The target is a transcriptional regulator from Actinomycetes, possibly a single domain of it.

Target sequence: MYTLNDDGLAHLRELARPAARPRRRSRQPERVSPGLLRLLDLWPDTPAVVVGRHLDVLANNRLAAALNHCSVKGQNMVRVAFLEPYARRLYADWPRVAAETVASLRARAGTDLDDPRLTELVGELSLKSDEFRRLWARHDVGVKTAGTKRFAHPMVGELTLSYETFSVNGAPGQELLVYHAASGTPSAQAMALLGSVATEPDLTPVDARPTR

Starting minibinder sequence: MRFDFDDDPEEIERAADRIEENGGPELADAMEDVAENFPAAKALGLRVDFDPDNPDAADIFRDLLRALAAL

The predicted pose of the binder on its target:
């Protein structure tokens, strides 16, 4: 008898599937539906990101880009977490974010370790980051659909944000990630300030030290 | 609590009734608004699995529902 939640049951079903020759969609770029893109634009006050099956950022709204300039369309959330110094400073609890991100990548990979995109990503990260290599070797598997993440944002200060993920049934592995600051908290005030700053295309941190 | 926006709109309205009975009238109202605009919500195919007793999760879900209703 299984005592797993739905995510664990889905993972077990994926592992039980017979091996098959590579499918065409594993070689093609992932797409975000026009409706989901419109949904992102309806959220000027809420950071939102669409991620693909290997944690590629497929789309984001302006506030999500303001929250993390490195995790925008065309980037990969695992690469950003391990290879971008900005992300190391942005995530206040970077070791937890790093471990959760690797566990999520492994859960998303399932039994399809032959996927060329996954192989390329893991290979690059293993060569460039000892921390990634150690975490990947642990074989931890876990998908967090909700939680809290603390940010040390260079422009607005600390943000403690709750997040939820929503799966997209028509695009397996694609998820909508939404962040939220509880009303009446300092994080809600910082989020409002972030929204104001996000209207400027070339932002610099407040109180940046002058060198010249 | 789990449901897909691919479900029958009557299932979404029954879920809204259960939420309202448990003291979440703003969330229930937002779910009913999505049911009135169901074809757009169905086209997205978003799957929902959240804890209605977690106020942060409920707030996020309410904001999602309002955005879906505006599509």
């Amino acid at each position: 008898m299984y005592t797993l939640n739905d995510d664990g049951l889905a993972h077990l079903r994926e592992l039980a599937r017979p091996a098959a020759r590579p499918r065409r969609r594993s070689r093609q770029p992932e797409r975000v539906s026009p409706g989901l893109l419109r949904l992102l634009d309806l959220w000027p006050d809420t950071p939102a990101v669409v991620v693909g099956r290997h944690l590629d950022v497929l789309a984001n709204n302006r506030l999500a880009a303001a929250l993390n300039h490195c995790s925008v369309k065309g980037q990969n959330m695992v690469r950003v977490a391990f290879l971008e110094p900005y992300a190391r400073r942005l995530y206040a609890d970077w070791p937890r974010v790093a471990a959760e991100t690797v566990a999520s990548l492994r859960a998303r990979a399932g039994t399809d370790l032959d996927d060329p995109r996954l192989t390329e990503l893991v290979g690059e990260l293993s060569l460039k980051s000892d921390e990634f290599r150690r975490l990947w070797a642990r074989h931890d598997v876990g998908v967090k659909t909700a939680g809290t993440k603390r940010f040390a944002h260079p422009m607005v200060g600390e943000l403690t944000l709750s997040y939820e993920t929503f799966s997209v049934n028509g695009a397996p592995g694609q998820e909508l990630l939404v962040y939220h600051a509880a009303s009446g908290t300092p994080s809600a005030q910082a989020m409002a300030l972030l929204g104001s700053v996000a209207t400027e295309p070339d932002l610099t941190p407040v109180d940046a030290r002058p060198t010249r | 609590m789990r449901f897909d926006f691919d479900d029958d709109p009557e299932e979404i309205e029954r879920a809204a009734d259960r939420i309202e009975e448990n003291g979440g009238p703003e969330l229930a109202d937002a779910m009913e608004d999505v049911a009135e605009n169901f074809p757009a919500a169905k086209a997205l195919g978003l799957r929902v699995d959240f804890d209605p007793d977690n106020p942060d999760a409920a707030d996020i879900f309410r904001d999602l529902l309002r955005a879906l209703a505006a599509l």

All structures and outcomes here come from computation, not from experiment.

In round 1, L44→I with L71→M is predicted to strengthen binding to the target. On binder helix 3, I44 keeps the leucine's contacts with target G35 and L36 and adds L39. At the binder's C-terminus, M71 still touches target R38 and L42 and also reaches G35 and L39. Fuller coverage of this target helix may explain the gain, and both substitutions carry forward.

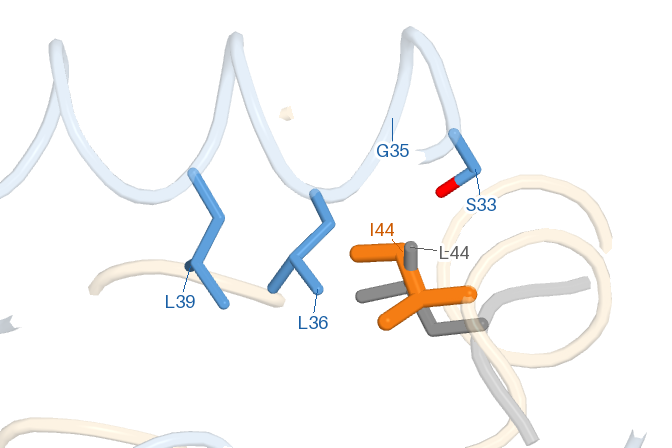
L44→I, with the old side chain in gray, the new one in orange, and target S33, G35, L36 and L39 in blue. Here and below, any dashes link polar atoms that lie close in one sampled model; the text goes by what most predictions agree on, which may be fewer bonds.

Once R47→P is in the sequence, in round 2, predicted affinity is far lower. R47, on binder strand 2, forms a backbone hydrogen bond with target S167 and also bonds to N169. The variant has no reliable placement on the target, possibly because proline lacks the amide hydrogen used in strand pairing.

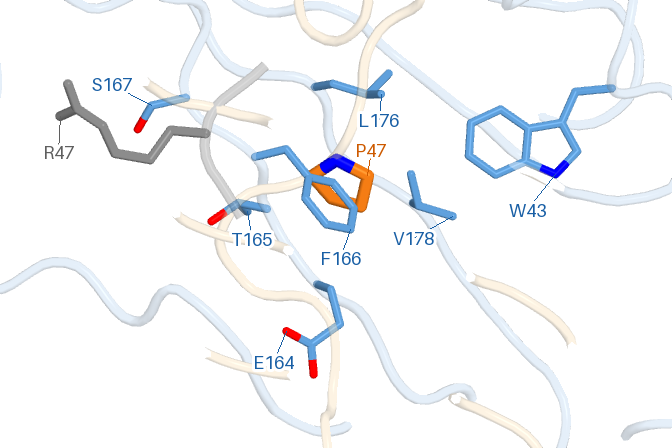
R47→P laid onto the earlier design's pose, near target E164, T165, F166 and S167.

What the round 3 variant, D56→Y with M71→V, does to predicted binding is reduce it sharply. D56 on binder helix 4 hydrogen-bonds to target S162 and touches H180, while M71 covers the target helix. Tyrosine removes the carboxylate and valine shortens the reach, but no dependable complex emerges to show which matters.

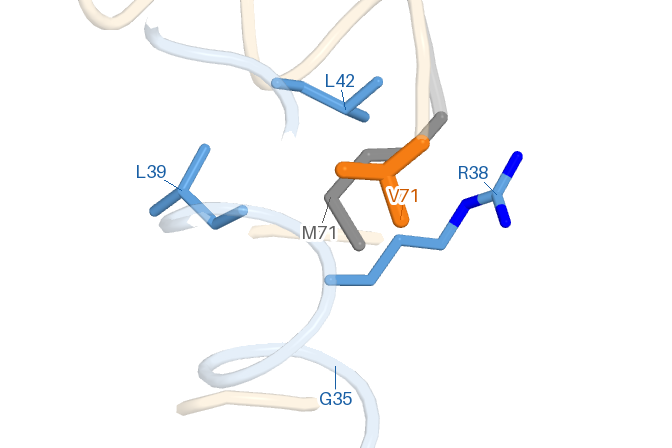
M71→V beside target G35, R38, L39 and L42.

In round 4, the combination of D4→R, A43→I and A57→F is a large loss for modelled binding. Beforehand, D4 on binder strand 1 grazes target N169, A43 on helix 3 has no stable partner, and A57 on helix 4 rests against target E164. Phenylalanine may crowd that site, though the variant's position is too uncertain to tell.

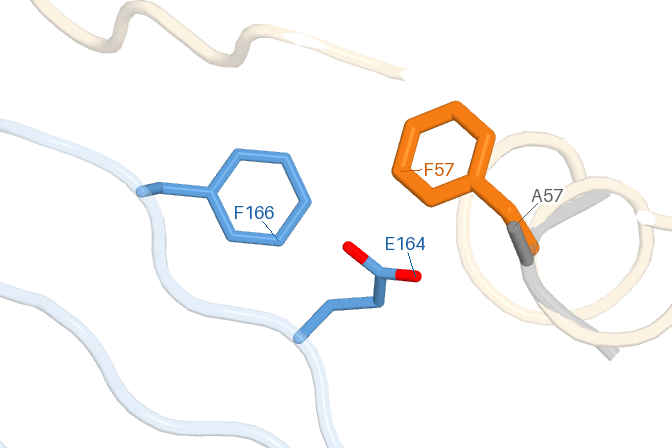
A57→F beside target E164 and F166.

Given R47→L, the round 5 variant is expected to fall far short of the best design so far in binding the target. No convincing bound arrangement is found. Leucine could still make the backbone bond to target S167, so the arginine side chain probably matters too, perhaps because it suits the polar surroundings of S167 and N169.

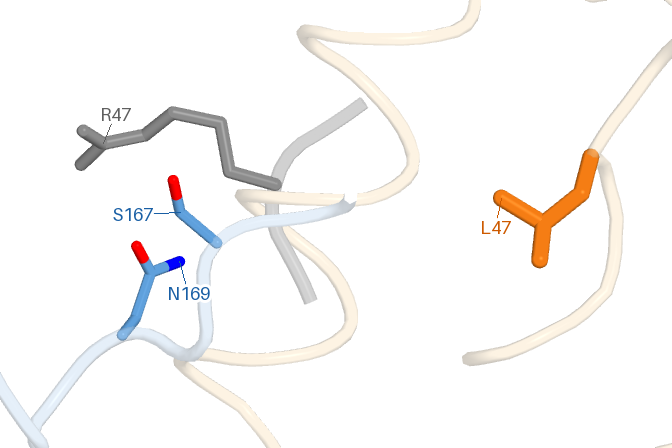
R47→L laid onto the earlier design's pose, near target S167 and N169.

In round 6, L64→M with M71→Q is predicted to weaken binding greatly. L64 on binder helix 4 sits among target L39, W43 and F166, and M71 lies against the adjoining helix surface. The variant does not settle into a clear complex. Extra flexibility at 64 or a polar amide at 71 could each suit this largely hydrophobic patch poorly.

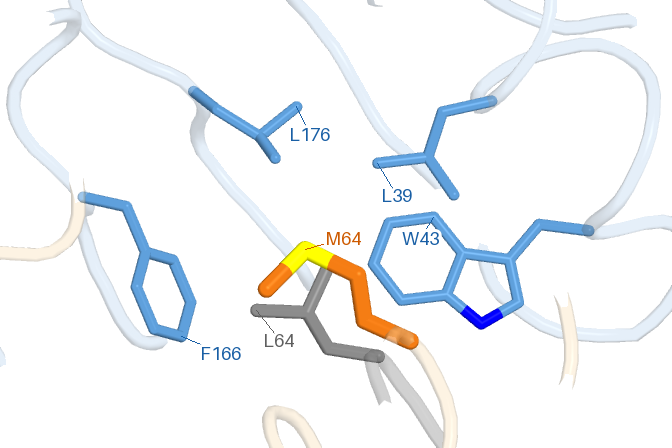
L64→M among target L39, W43, F166 and L176.

Once A43→K, L46→I and I60→M are in the sequence, in round 7, computed affinity is much lower. Binder A43 has no lasting contact, but L46 on strand 2 meets target V168 and L176, and I60 on helix 4 meets target Y163, E164, F166, V178 and H180. Reshaping either nonpolar side chain might spoil the fit to the target's strands, but there is no trustworthy structure to check.

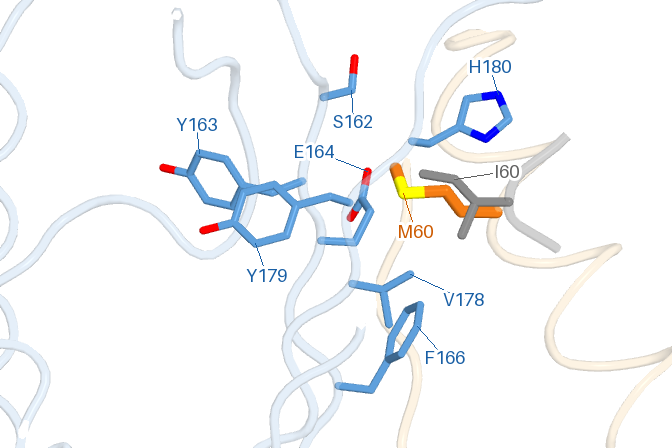
I60→M beside target Y163, E164, F166, V178 and H180.

What D59→T does to predicted binding in round 8 is improve it greatly. Both side chains lie against target H180 from binder helix 4, so the local contact does not explain the gain. Elsewhere, binder M31 and L46 pick up target F166 and binder F50 picks up E164, while binder D6 and G45 lose hydrogen bonds to target N169. Removing a negative charge may let the binder settle differently on the strands. T59 carries forward.

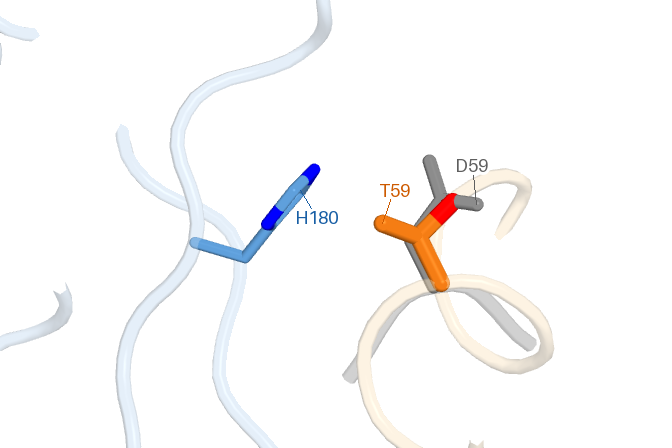
D59→T beside target H180.

In round 9, the reversion I44→L is a large loss for predicted binding. Either residue touches target G35 and L36, but binder M31, D51 and D56 lose their contacts with target F166, A146 and A182, respectively. Isoleucine's branched shape may help seat the whole binder, and this single substitution suggests that it contributes to the round 1 gain.

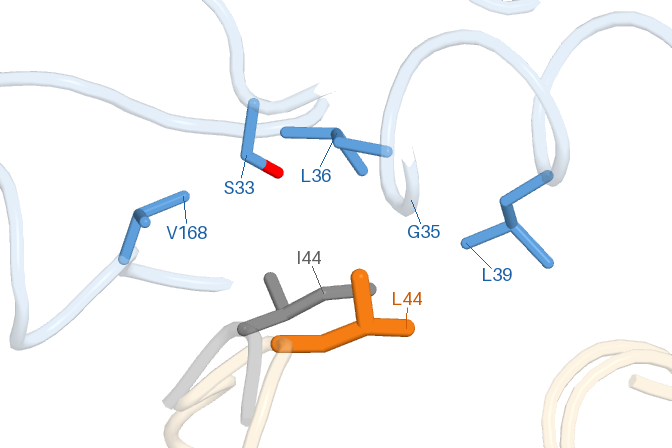
I44→L near target G35, L36, L39 and V168.

Given R47→T and M71→F, the round 10 variant is expected to bind far less well than the best design so far. T47 keeps the backbone bond to target S167 and adds a hydrogen bond to N169. F71 keeps methionine's partners and adds a backbone hydrogen bond to target R38. These local contacts do not account for the drop. Binder D4 and D6 also gain bonds to target N169, but M31 and L46 leave target F166 and F50 leaves target E164, which may contribute.

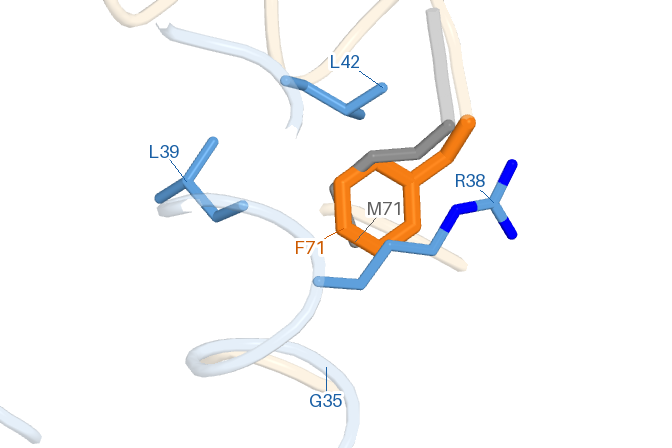
M71→F beside target G35, R38, L39 and L42.

In round 11, A43→S, I44→L and A67→V together are predicted to weaken binding greatly. S43 only brushes target R38, and L44 keeps target G35 and L36. On binder helix 4, V67 extends alanine's contact with target L42 to L39 and W43. Bonds to target N169 form, while some packing on F166 and E164 goes. L44 is a likely contributor, since it is costly alone in round 9.

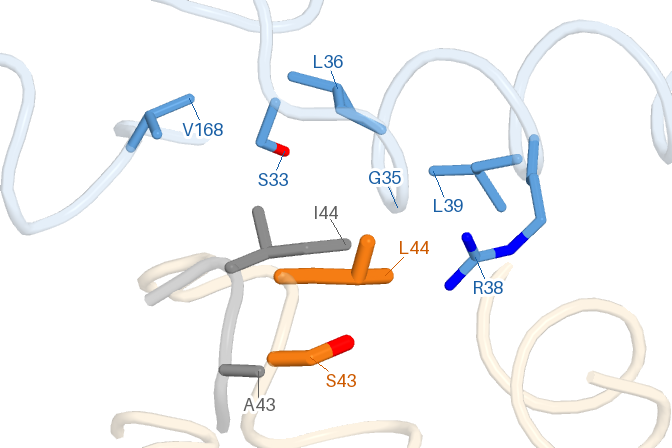
I44→L and A43→S near target G35, L36, R38 and L39.

Once G23→F, F38→N and M71→L are in the sequence, in round 12, predicted affinity is about unchanged. Binder positions 23, in helix 1, and 38, in a loop, make no consistent target contact before or after. L71 holds target R38 and L42 but gives up G35 and L39. New bonds from binder D4 and D6 to target N169 may offset that. None of these substitutions is kept.

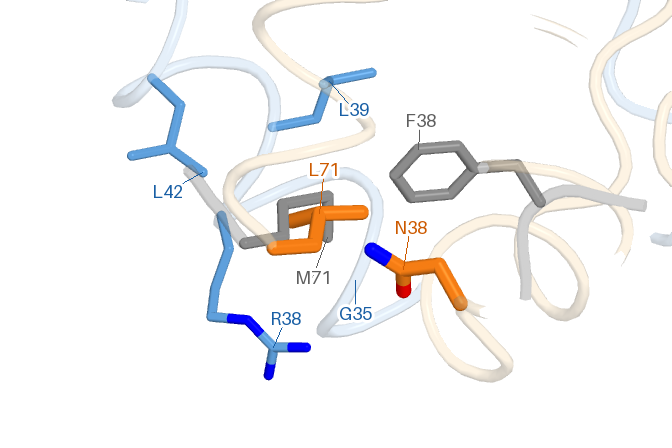
M71→L and F38→N, with target G35, R38, L39 and L42.

What D56→E does to modelled binding in round 13 is essentially nothing. The longer acid still lies against target H180 and A182, and its hydrogen bond moves from S162 to H180. One polar contact seems to stand in for the other, and the binder keeps D56.

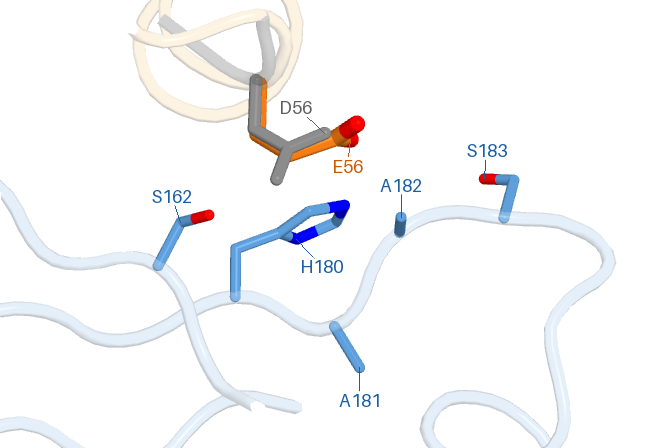
D56→E beside target S162, H180 and A182.

In round 14, A70→Y is a large loss for computed binding. A70, late in binder helix 4, rests on target L42, whereas tyrosine only skims R38 and L42. Binder L46 and F50 lose target F166, and binder D51 loses a backbone hydrogen bond to target E164. Despite some new contacts elsewhere, the ring seems too bulky for this spot and may shift the binder.

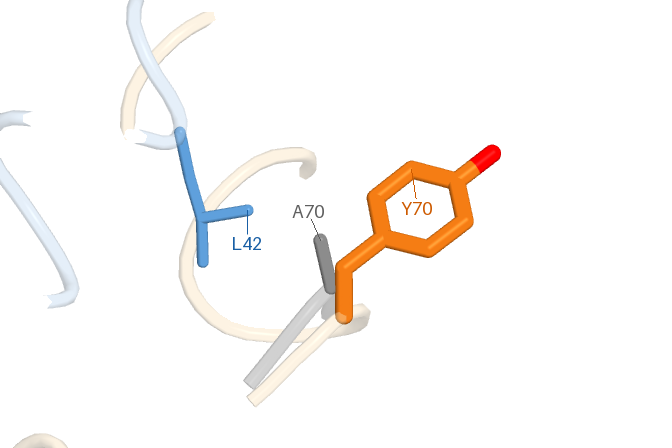
A70→Y beside target L42.

Given A67→V and M71→L, the round 15 variant is expected to fall short of the best design so far in binding the target. V67 again adds target L39 and W43, but L71 does not reach target G35. Binder A70 also loses target L42, and binder M31 loses target F166. The added packing apparently does not make up for these losses.

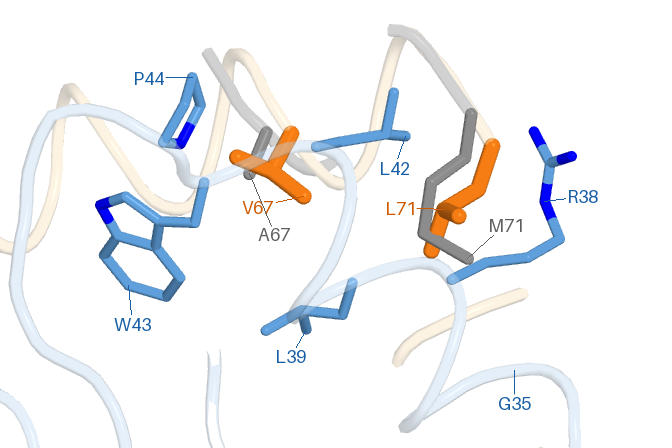
M71→L and A67→V beside target G35, R38, L39, L42 and W43.

In round 16, G23→F, F38→N and A67→V together are predicted to strengthen binding. F23 and N38 stay off the interface, while V67 spreads from target L42 onto L39 and W43, this time with binder M71 in place. Binder D4 and D6 gain bonds to target N169 and binder L46 gains L176, although M31 and F50 lose contacts on the target's strands. Comparison with rounds 12 and 15 suggests that valine helps alongside M71, but no variant tests it alone. All three substitutions carry forward.

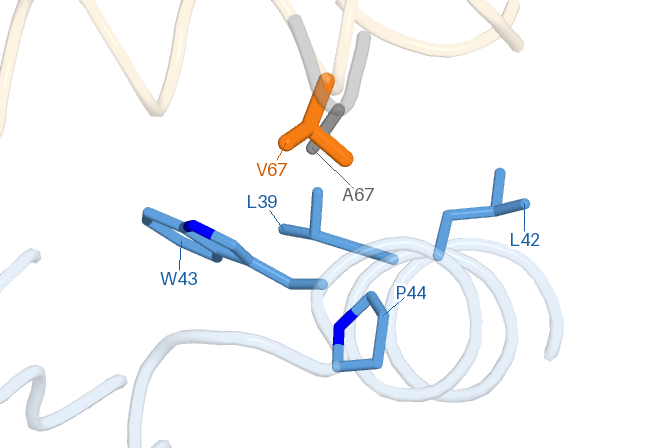
A67→V beside target L39, L42, W43 and P44.

Once I60→N is in the sequence, in round 17, expected affinity is far lower. Binder I60 lies across target E164, F166, V178 and H180, and with asparagine there the binder cannot be placed with any certainty. Burying a polar amide against F166 and V178 is probably unfavorable.

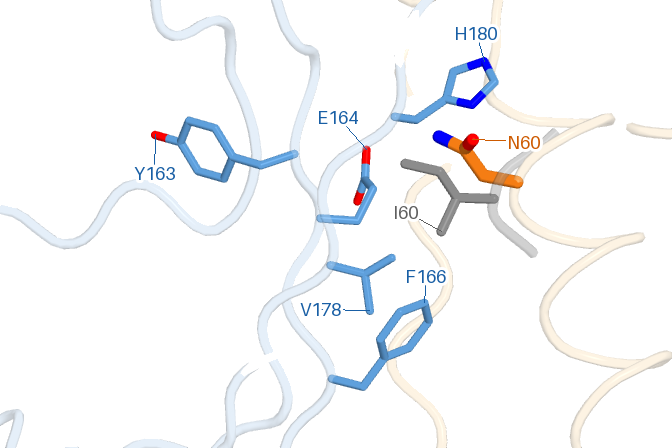
I60→N laid onto the earlier design's pose, near target E164, F166, V178 and H180.

The best design overall comes from round 16 and is predicted to bind far better than the start, with a confidently modelled interface. It carries G23→F, F38→N, L44→I, D59→T, A67→V and L71→M.

Final sequence: MRFDFDDDPEEIERAADRIEENFGPELADAMEDVAENNPAAKAIGLRVDFDPDNPDAATIFRDLLRVLAAM

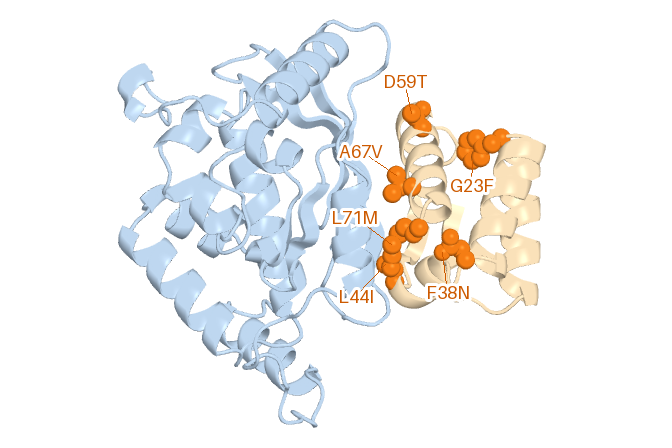
The whole final complex, with the target in pale blue, the binder in pale orange, and side chains that differ from the start as orange spheres.

The predictions favor a binder that covers two adjoining surfaces with nonpolar side chains of moderate size. On target G35, L36, R38, L39, L42 and W43, that means isoleucine rather than leucine at binder position 44, leucine at 64, and a long, flexible methionine at 71. Valine fits at 67 in the company of F23, N38 and M71. On the target's strands around F166, binder I60 is central, supported by L46, V48 and a small A57.

Around this core, the predictions favor polar contacts. Binder G45 and R47 pair through the backbone with target N169 and S167, with arginine the preferred side chain at 47. Binder D4 and D6 bond to target N169, and D63 to target W43 and T46. Near target H180, either acid serves at binder position 56, and threonine does much better than aspartate at 59.

The substitutions to avoid, on these predictions, are proline or leucine at 47, leucine at 44, asparagine at 60 and tyrosine at 70. Valine, glutamine and phenylalanine at 71 are also suspect, though each appears only with other substitutions. Extra hydrogen bonds to target N169 accompany both gains and losses, so they are a poor guide to predicted affinity on their own.